# Mutating a minibinder against a Paenibacillus phage tail assembly chaperone

The target is the phage tail assembly chaperone protein, E, or 41 or 14, from Paenibacillus.

Target sequence: MSDVVARTENLEEIQTAGTAIKLSRAITWEDTEYKELTLDFDGLSGDDIMAIESDFMDFIAGQKNVFVKYKTEHPGYHAVVAAKASGVNPLMLKKLTARDFLKVTGAAKDFLNGLV

Starting binder: SYEEEAANMSPEAKEELLGLAAFSVVHWLVHPDDPEVLEEALEMVDQARRAGVTKEEVEAIVQAMRAGDKEKTLDLWDEAAAN

The two are predicted to dock like this:
């Protein structure tokens, strides 16, 4: 029997489509203000997955001395995965504080590690 | 010089460079025992001078990174990049 009268816990259960990460400061991208990001990894399509590689290369473009030794362990790769899961442009994540970036990429890293 | 490059760099290029530096720092935070990751992060923090991070700010961040102080590194970096 489900306890449907649970207050905050039911709201999180109802929000089963993703993980919400509240940003330490609002960011604006193309006339939209974001105060949180909702990461829905279960919603990732095959097209999303196929686009990750080229989006990752665009994300790290301009790094003069960066060597990508283990792509799937790189926070830029995690950032692109998180952006796909939230339906936002990966470049928007470059506007995050480093602390918020760590939270967002950490969620994607945890998702990828759970697949193996 | 970095100062000359910062004077000539567009705001968009500065933002991109700061974003690249931030994720190199985060990469080091999640893999602190990998010397290649540390060296890449130190290089990218130094490159942030091209985006207007001061030499003094870089020196403080590098000191915190070499000391292994993750919380101080994050605080110092977010403070420097906000300028």

All structures and binding outcomes here are computed predictions, not measurements.

## Trial 1: E71Q

E71Q leaves predicted binding about the same. In binder helix 5, E71 forms a salt bridge with target R99, whereas neutral glutamine makes no lasting contact. This bridge appears dispensable, and the starting design remains the current lead.

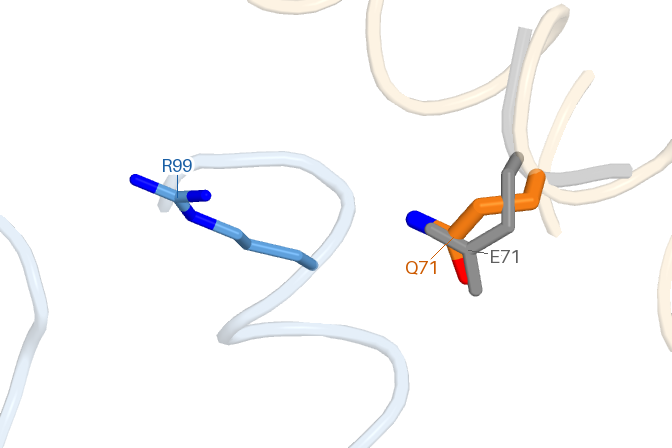
E71Q beside target R99, with the old side chain in gray, the new one in orange and the target in blue. In every panel, a dashed line is a polar contact in that particular model; the text goes by what most predictions agree on, which may be fewer bonds.

## Trial 2: V26E

V26E is predicted to impair binding severely. This helix 2 valine rests against target F101 and L102, and with glutamate the binder cannot be placed reliably. The likely cause is the cost of burying a charge against hydrophobic side chains.

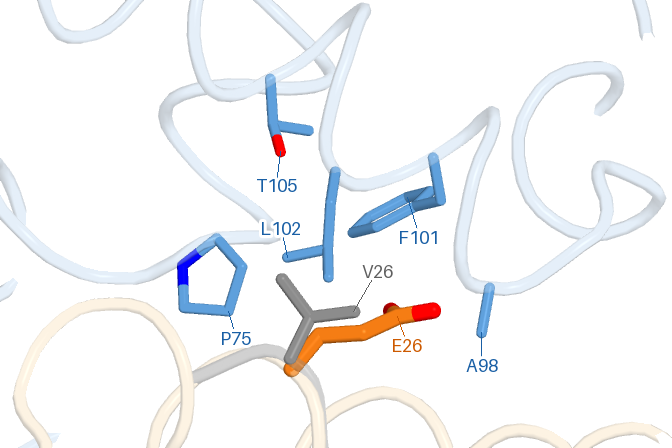
V26E with target P75, A98, F101, L102 and T105.

## Trial 3: E43D

E43D comes out ahead in the prediction and joins the current lead. The shorter helix 3 side chain still hydrogen-bonds to target N65, though it no longer packs there. Binder D34 gains a salt bridge with target K69, and binder R50 is no longer near the similarly charged target K64, so the benefit may be indirect and electrostatic.

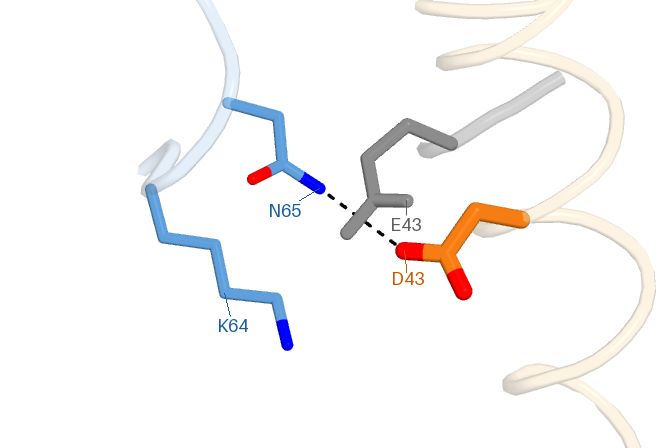
E43D beside target K64 and N65.

## Trial 4: D78M

D78M ranks far worse than the current lead. In helix 5, D78 lies against target T97 and A98 and hydrogen-bonds to the backbone of A98 and R99. Methionine has no carboxylate to accept those bonds, which may explain why no dependable complex emerges.

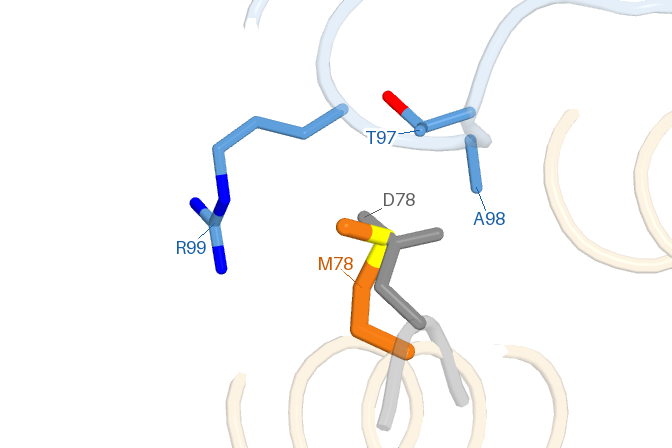
D78M with target T97, A98 and R99.

## Trial 5: D78E

D78E is predicted to bind worse. Glutamate preserves the charge and the contacts with target A98, but loses T97 and the bond to the R99 backbone. New contacts from binder E40 to target Q63 and binder D43 to target K64 do not compensate. Side-chain length seems to matter here.

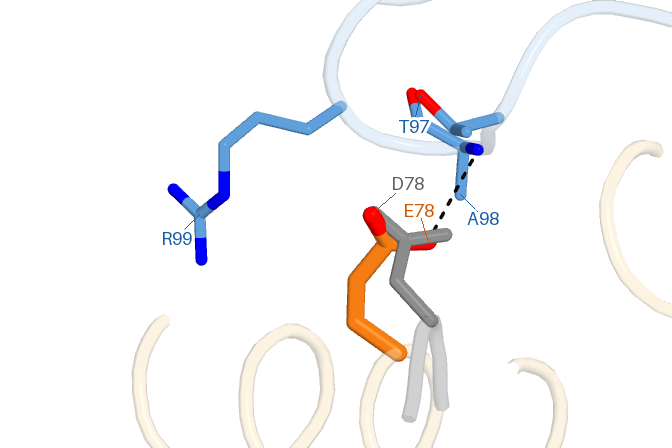
D78E beside target T97, A98 and R99.

## Trial 6: H27N/L74M

H27N/L74M comes out behind in the prediction. In helix 2, N27 retains the histidine's contact with target P75 but loses target H74, while binder V30 gains contact with P75. In helix 5, M74 meets target A98 and R99 as leucine does. Either mutation could be responsible.

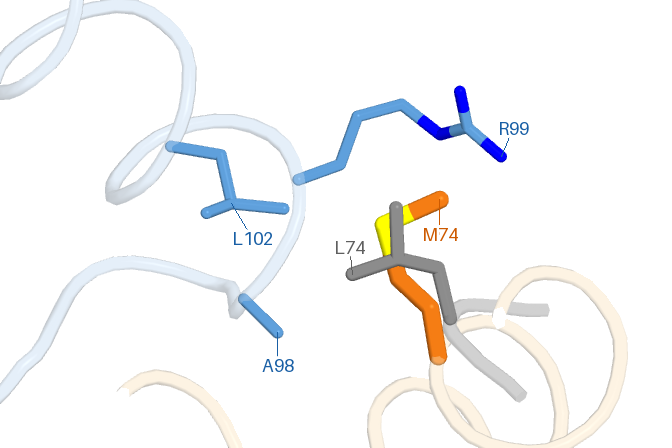
L74M with target A98, R99 and L102.

## Trial 7: F23Y/D34Q

F23Y/D34Q ranks worse. In helix 2, F23 nestles among target F59, I60, Q63, H74, P75, G76 and F101. Tyrosine adds a hydrogen bond to H74 but gives up I60, P75 and G76. In a binder loop, Q34 loses the salt bridge to target K69, so both mutations have plausible costs.

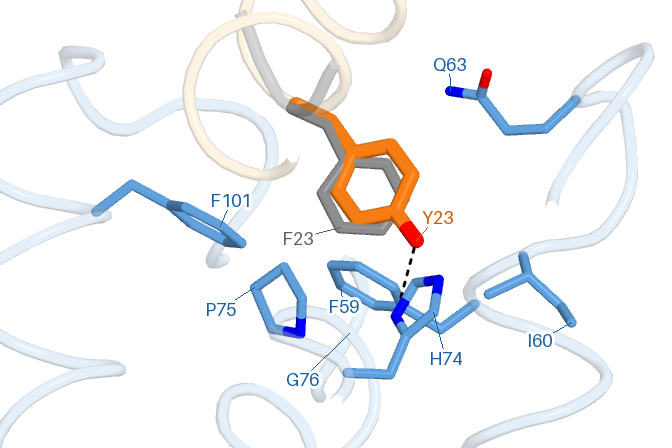
F23Y among target F59, I60, Q63, H74, P75, G76 and F101.

## Trial 8: D34K/D78P

D34K/D78P is predicted to bind far worse, and its placement on the target is uncertain. Lysine puts a positive charge where D34 pairs with target K69. Proline removes the carboxylate that bonds to the target backbone and may also distort helix 5. Their effects cannot be separated here.

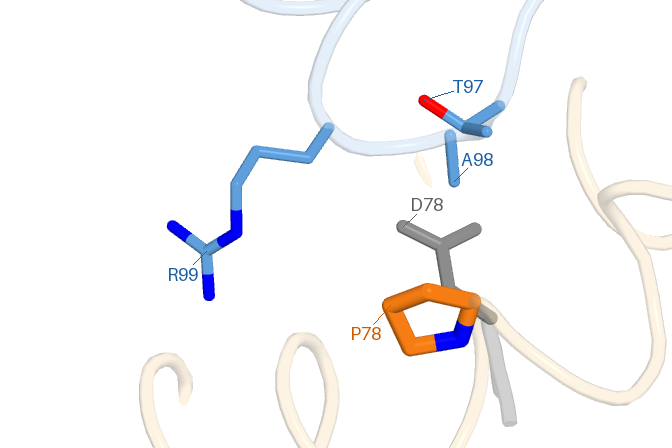
D78P, overlaid on the earlier design's pose, with target T97, A98 and R99.

## Trial 9: E40D

E40D ranks about level with the current lead and is not kept. In helix 3, E40 rests on target N65, whereas aspartate only grazes K64 and N65. Binder D43 gains a salt bridge with target K64. The lost packing may be minor, or offset by that bridge.

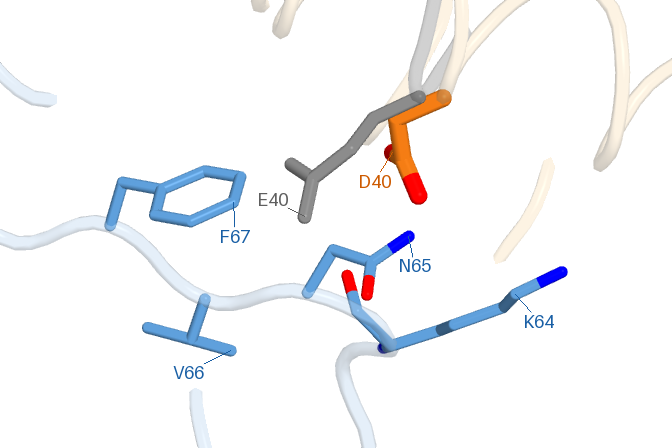
E40D with target K64, N65, V66 and F67.

## Trial 10: L74F

L74F falls far behind in the prediction. Leucine sits against target A98 and R99, and phenylalanine yields no convincing bound arrangement. Since both are hydrophobic, the ring's size or shape is the probable obstacle.

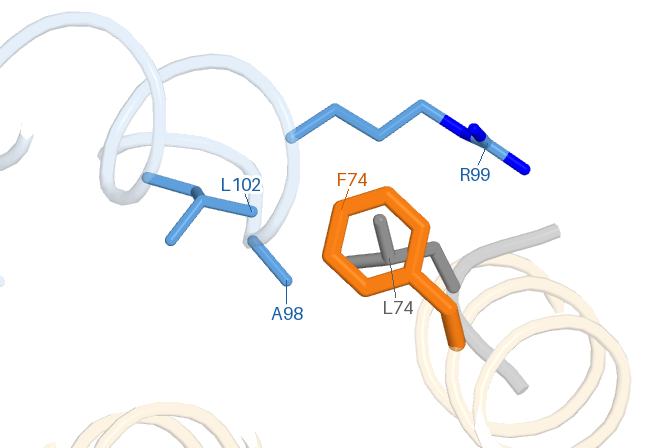
L74F beside target A98, R99 and L102.

## Trial 11: F23Y

F23Y alone is predicted to impair binding. Tyrosine keeps most of the phenylalanine's neighbors and hydrogen-bonds to target H74, but loses target I60. The new bond may not repay the cost of fitting a hydroxyl into this largely nonpolar patch.

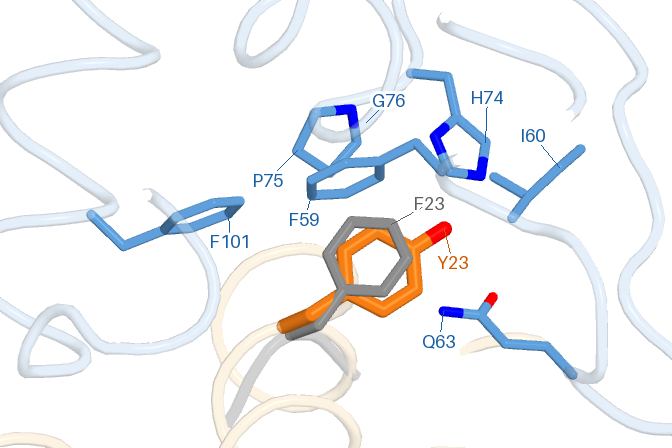
F23Y with target residues including F59, I60, H74 and F101.

## Trial 12: D78S

With D78S, the design ranks far worse and has no well-defined binding mode. Serine can form hydrogen bonds, but its short, neutral side chain probably cannot reproduce aspartate's hold on the backbone of target A98 and R99.

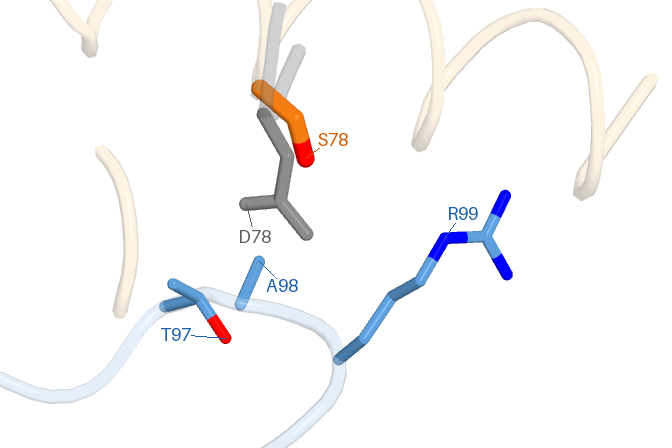
D78S near target T97, A98 and R99.

## Trial 13: D75L

D75L is predicted to bind worse. The helix 5 aspartate forms a salt bridge with target R99, which leucine merely brushes. Given the neutral result of E71Q, binder D75 may be that arginine's more important partner, although the two replacements differ chemically.

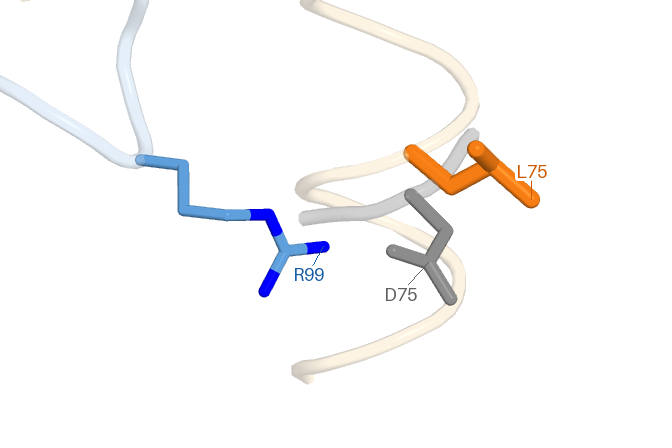
D75L beside target R99.

## Trial 14: F23L/V26L

F23L/V26L comes out behind in the prediction. Binder L23 loses target I60, Q63 and G76, while L26 trades target A98 for P75. Binder H31 also loses its bond to the backbone of target E73. Gains elsewhere, including a salt bridge from binder E36 to target K69, fall short, and neither leucine can be blamed alone.

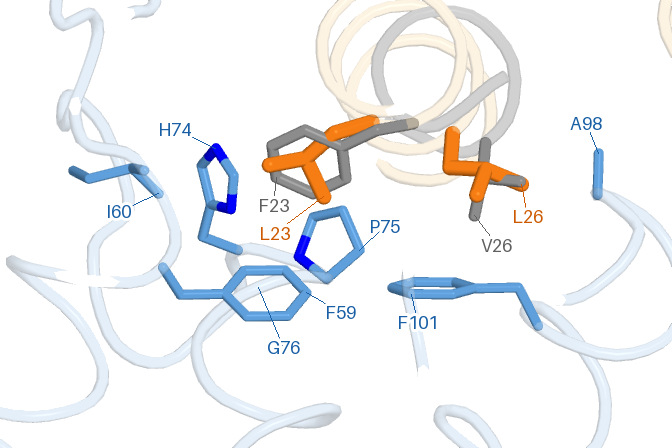
F23L/V26L with target F59, I60, H74, P75, G76, A98 and F101.

## Trial 15: F23I

F23I is predicted to improve binding greatly and joins E43D in the current lead. Isoleucine covers less of the target, keeping F59 and F101 and adding K94. Binder A22 now reaches target A98, binder V26 reaches target P75, and binder E16 pairs with target K94, although binder D34 loses its bridge. The compact, β-branched side chain may let helix 2 settle more snugly.

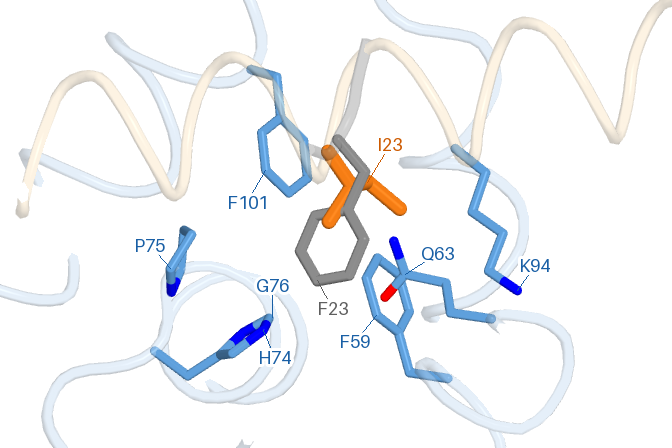
F23I among target F59, Q63, H74, P75, G76, K94 and F101.

## Trial 16: I23L/L74W

I23L/L74W ranks far worse, with no trustworthy complex to inspect. Leucine changes the branching beside target F59, K94 and F101, while tryptophan adds bulk beside target A98 and R99. Crowding by tryptophan would agree with L74F, but I23L may contribute too.

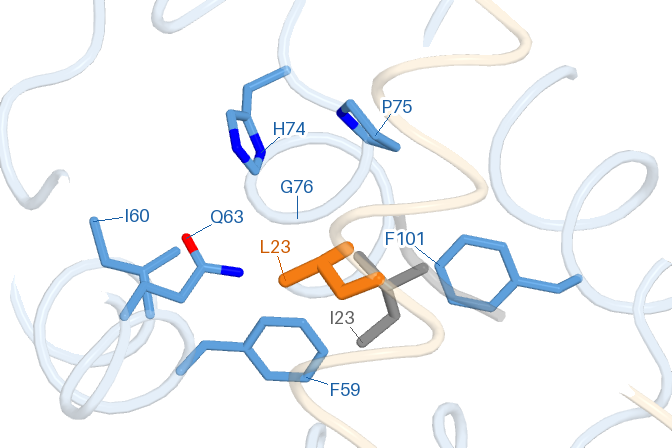
I23L with target residues including F59, H74, P75 and F101.

## Trial 17: L20Q/V26I

L20Q/V26I is predicted to impair binding. In helix 2, Q20 hydrogen-bonds to the backbone of target G62, but the bond from its own backbone to target Q63 disappears. Binder I26 keeps the valine's partners. Although binder D34 and E36 gain bridges to target K69, binder E15 and A22 lose their packing against target K95 and A98, respectively, suggesting a less favorable seating of the helix.

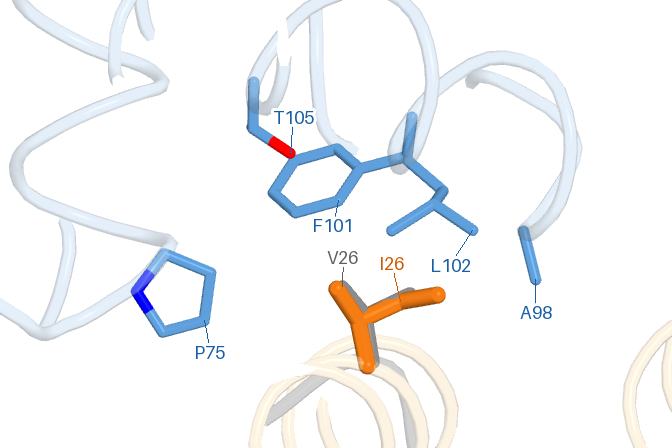
V26I with target P75, A98, F101, L102 and T105.

## Trial 18: L20D/L29V

L20D/L29V is predicted to bind better, and both mutations enter the current lead. Binder D20 preserves the contacts with target G62 and, through its backbone, Q63, and replaces binder E16 as the salt-bridge partner of target K94. Further along helix 2, V29 sits against target L102, which leucine only skims. Binder I23 also gains target Q63, and the backbone of binder E71 bonds to target R99. Either mutation, or both, could supply the benefit.

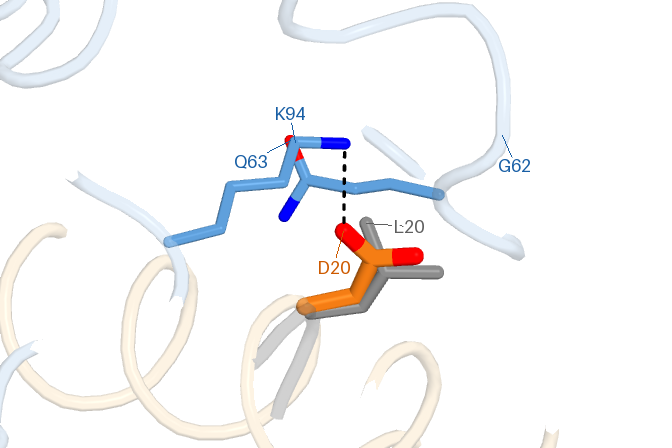
L20D beside target G62, Q63 and K94.

## The final design: L20D/F23I/L29V/E43D

The best design overall carries L20D/F23I/L29V/E43D. It ranks far better than the start, and its interface is predicted with confidence.

Final binder: SYEEEAANMSPEAKEELLGDAAISVVHWVVHPDDPEVLEEALDMVDQARRAGVTKEEVEAIVQAMRAGDKEKTLDLWDEAAAN

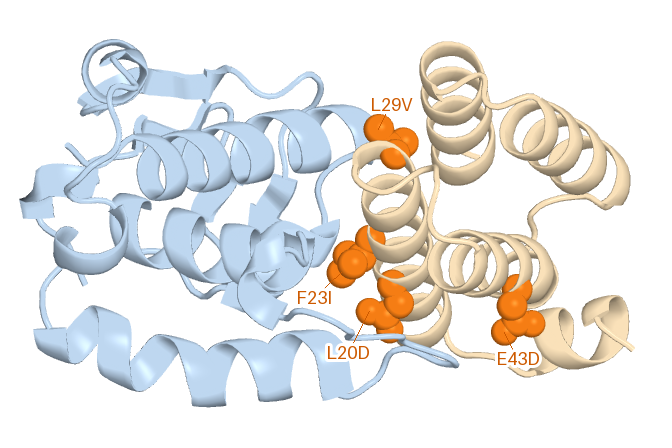
The final complex, with the target in pale blue, the binder in pale orange and the mutated side chains as orange spheres.

## What this target wants from a binder

The predictions favor an interface carried by binder helices 2 and 5. On helix 2, compact nonpolar side chains at A22, I23, V26 and V29 cover the target surface formed by F59, P75, A98, F101 and L102. Isoleucine at 23 gives the clearest gain. At the edge, acidic binder residues E15 and D20 meet target K95 and K94, although D20 is tested only together with V29.

On helix 5, the predictions favor aspartate at 78 to bond with the backbone of target A98 and R99, leucine at 74 to lie against those residues, and an acid at 75 to pair with R99. On helix 3, aspartate is preferred at 43, though it makes no steady contact in the final complex. Binder positions 40 and 71 tolerate the conservative mutations tried.

The predictions argue against glutamate at binder position 26, tyrosine at 23, aromatic bulk at 74, leucine at 75 and every tested replacement of D78, even one that keeps its charge.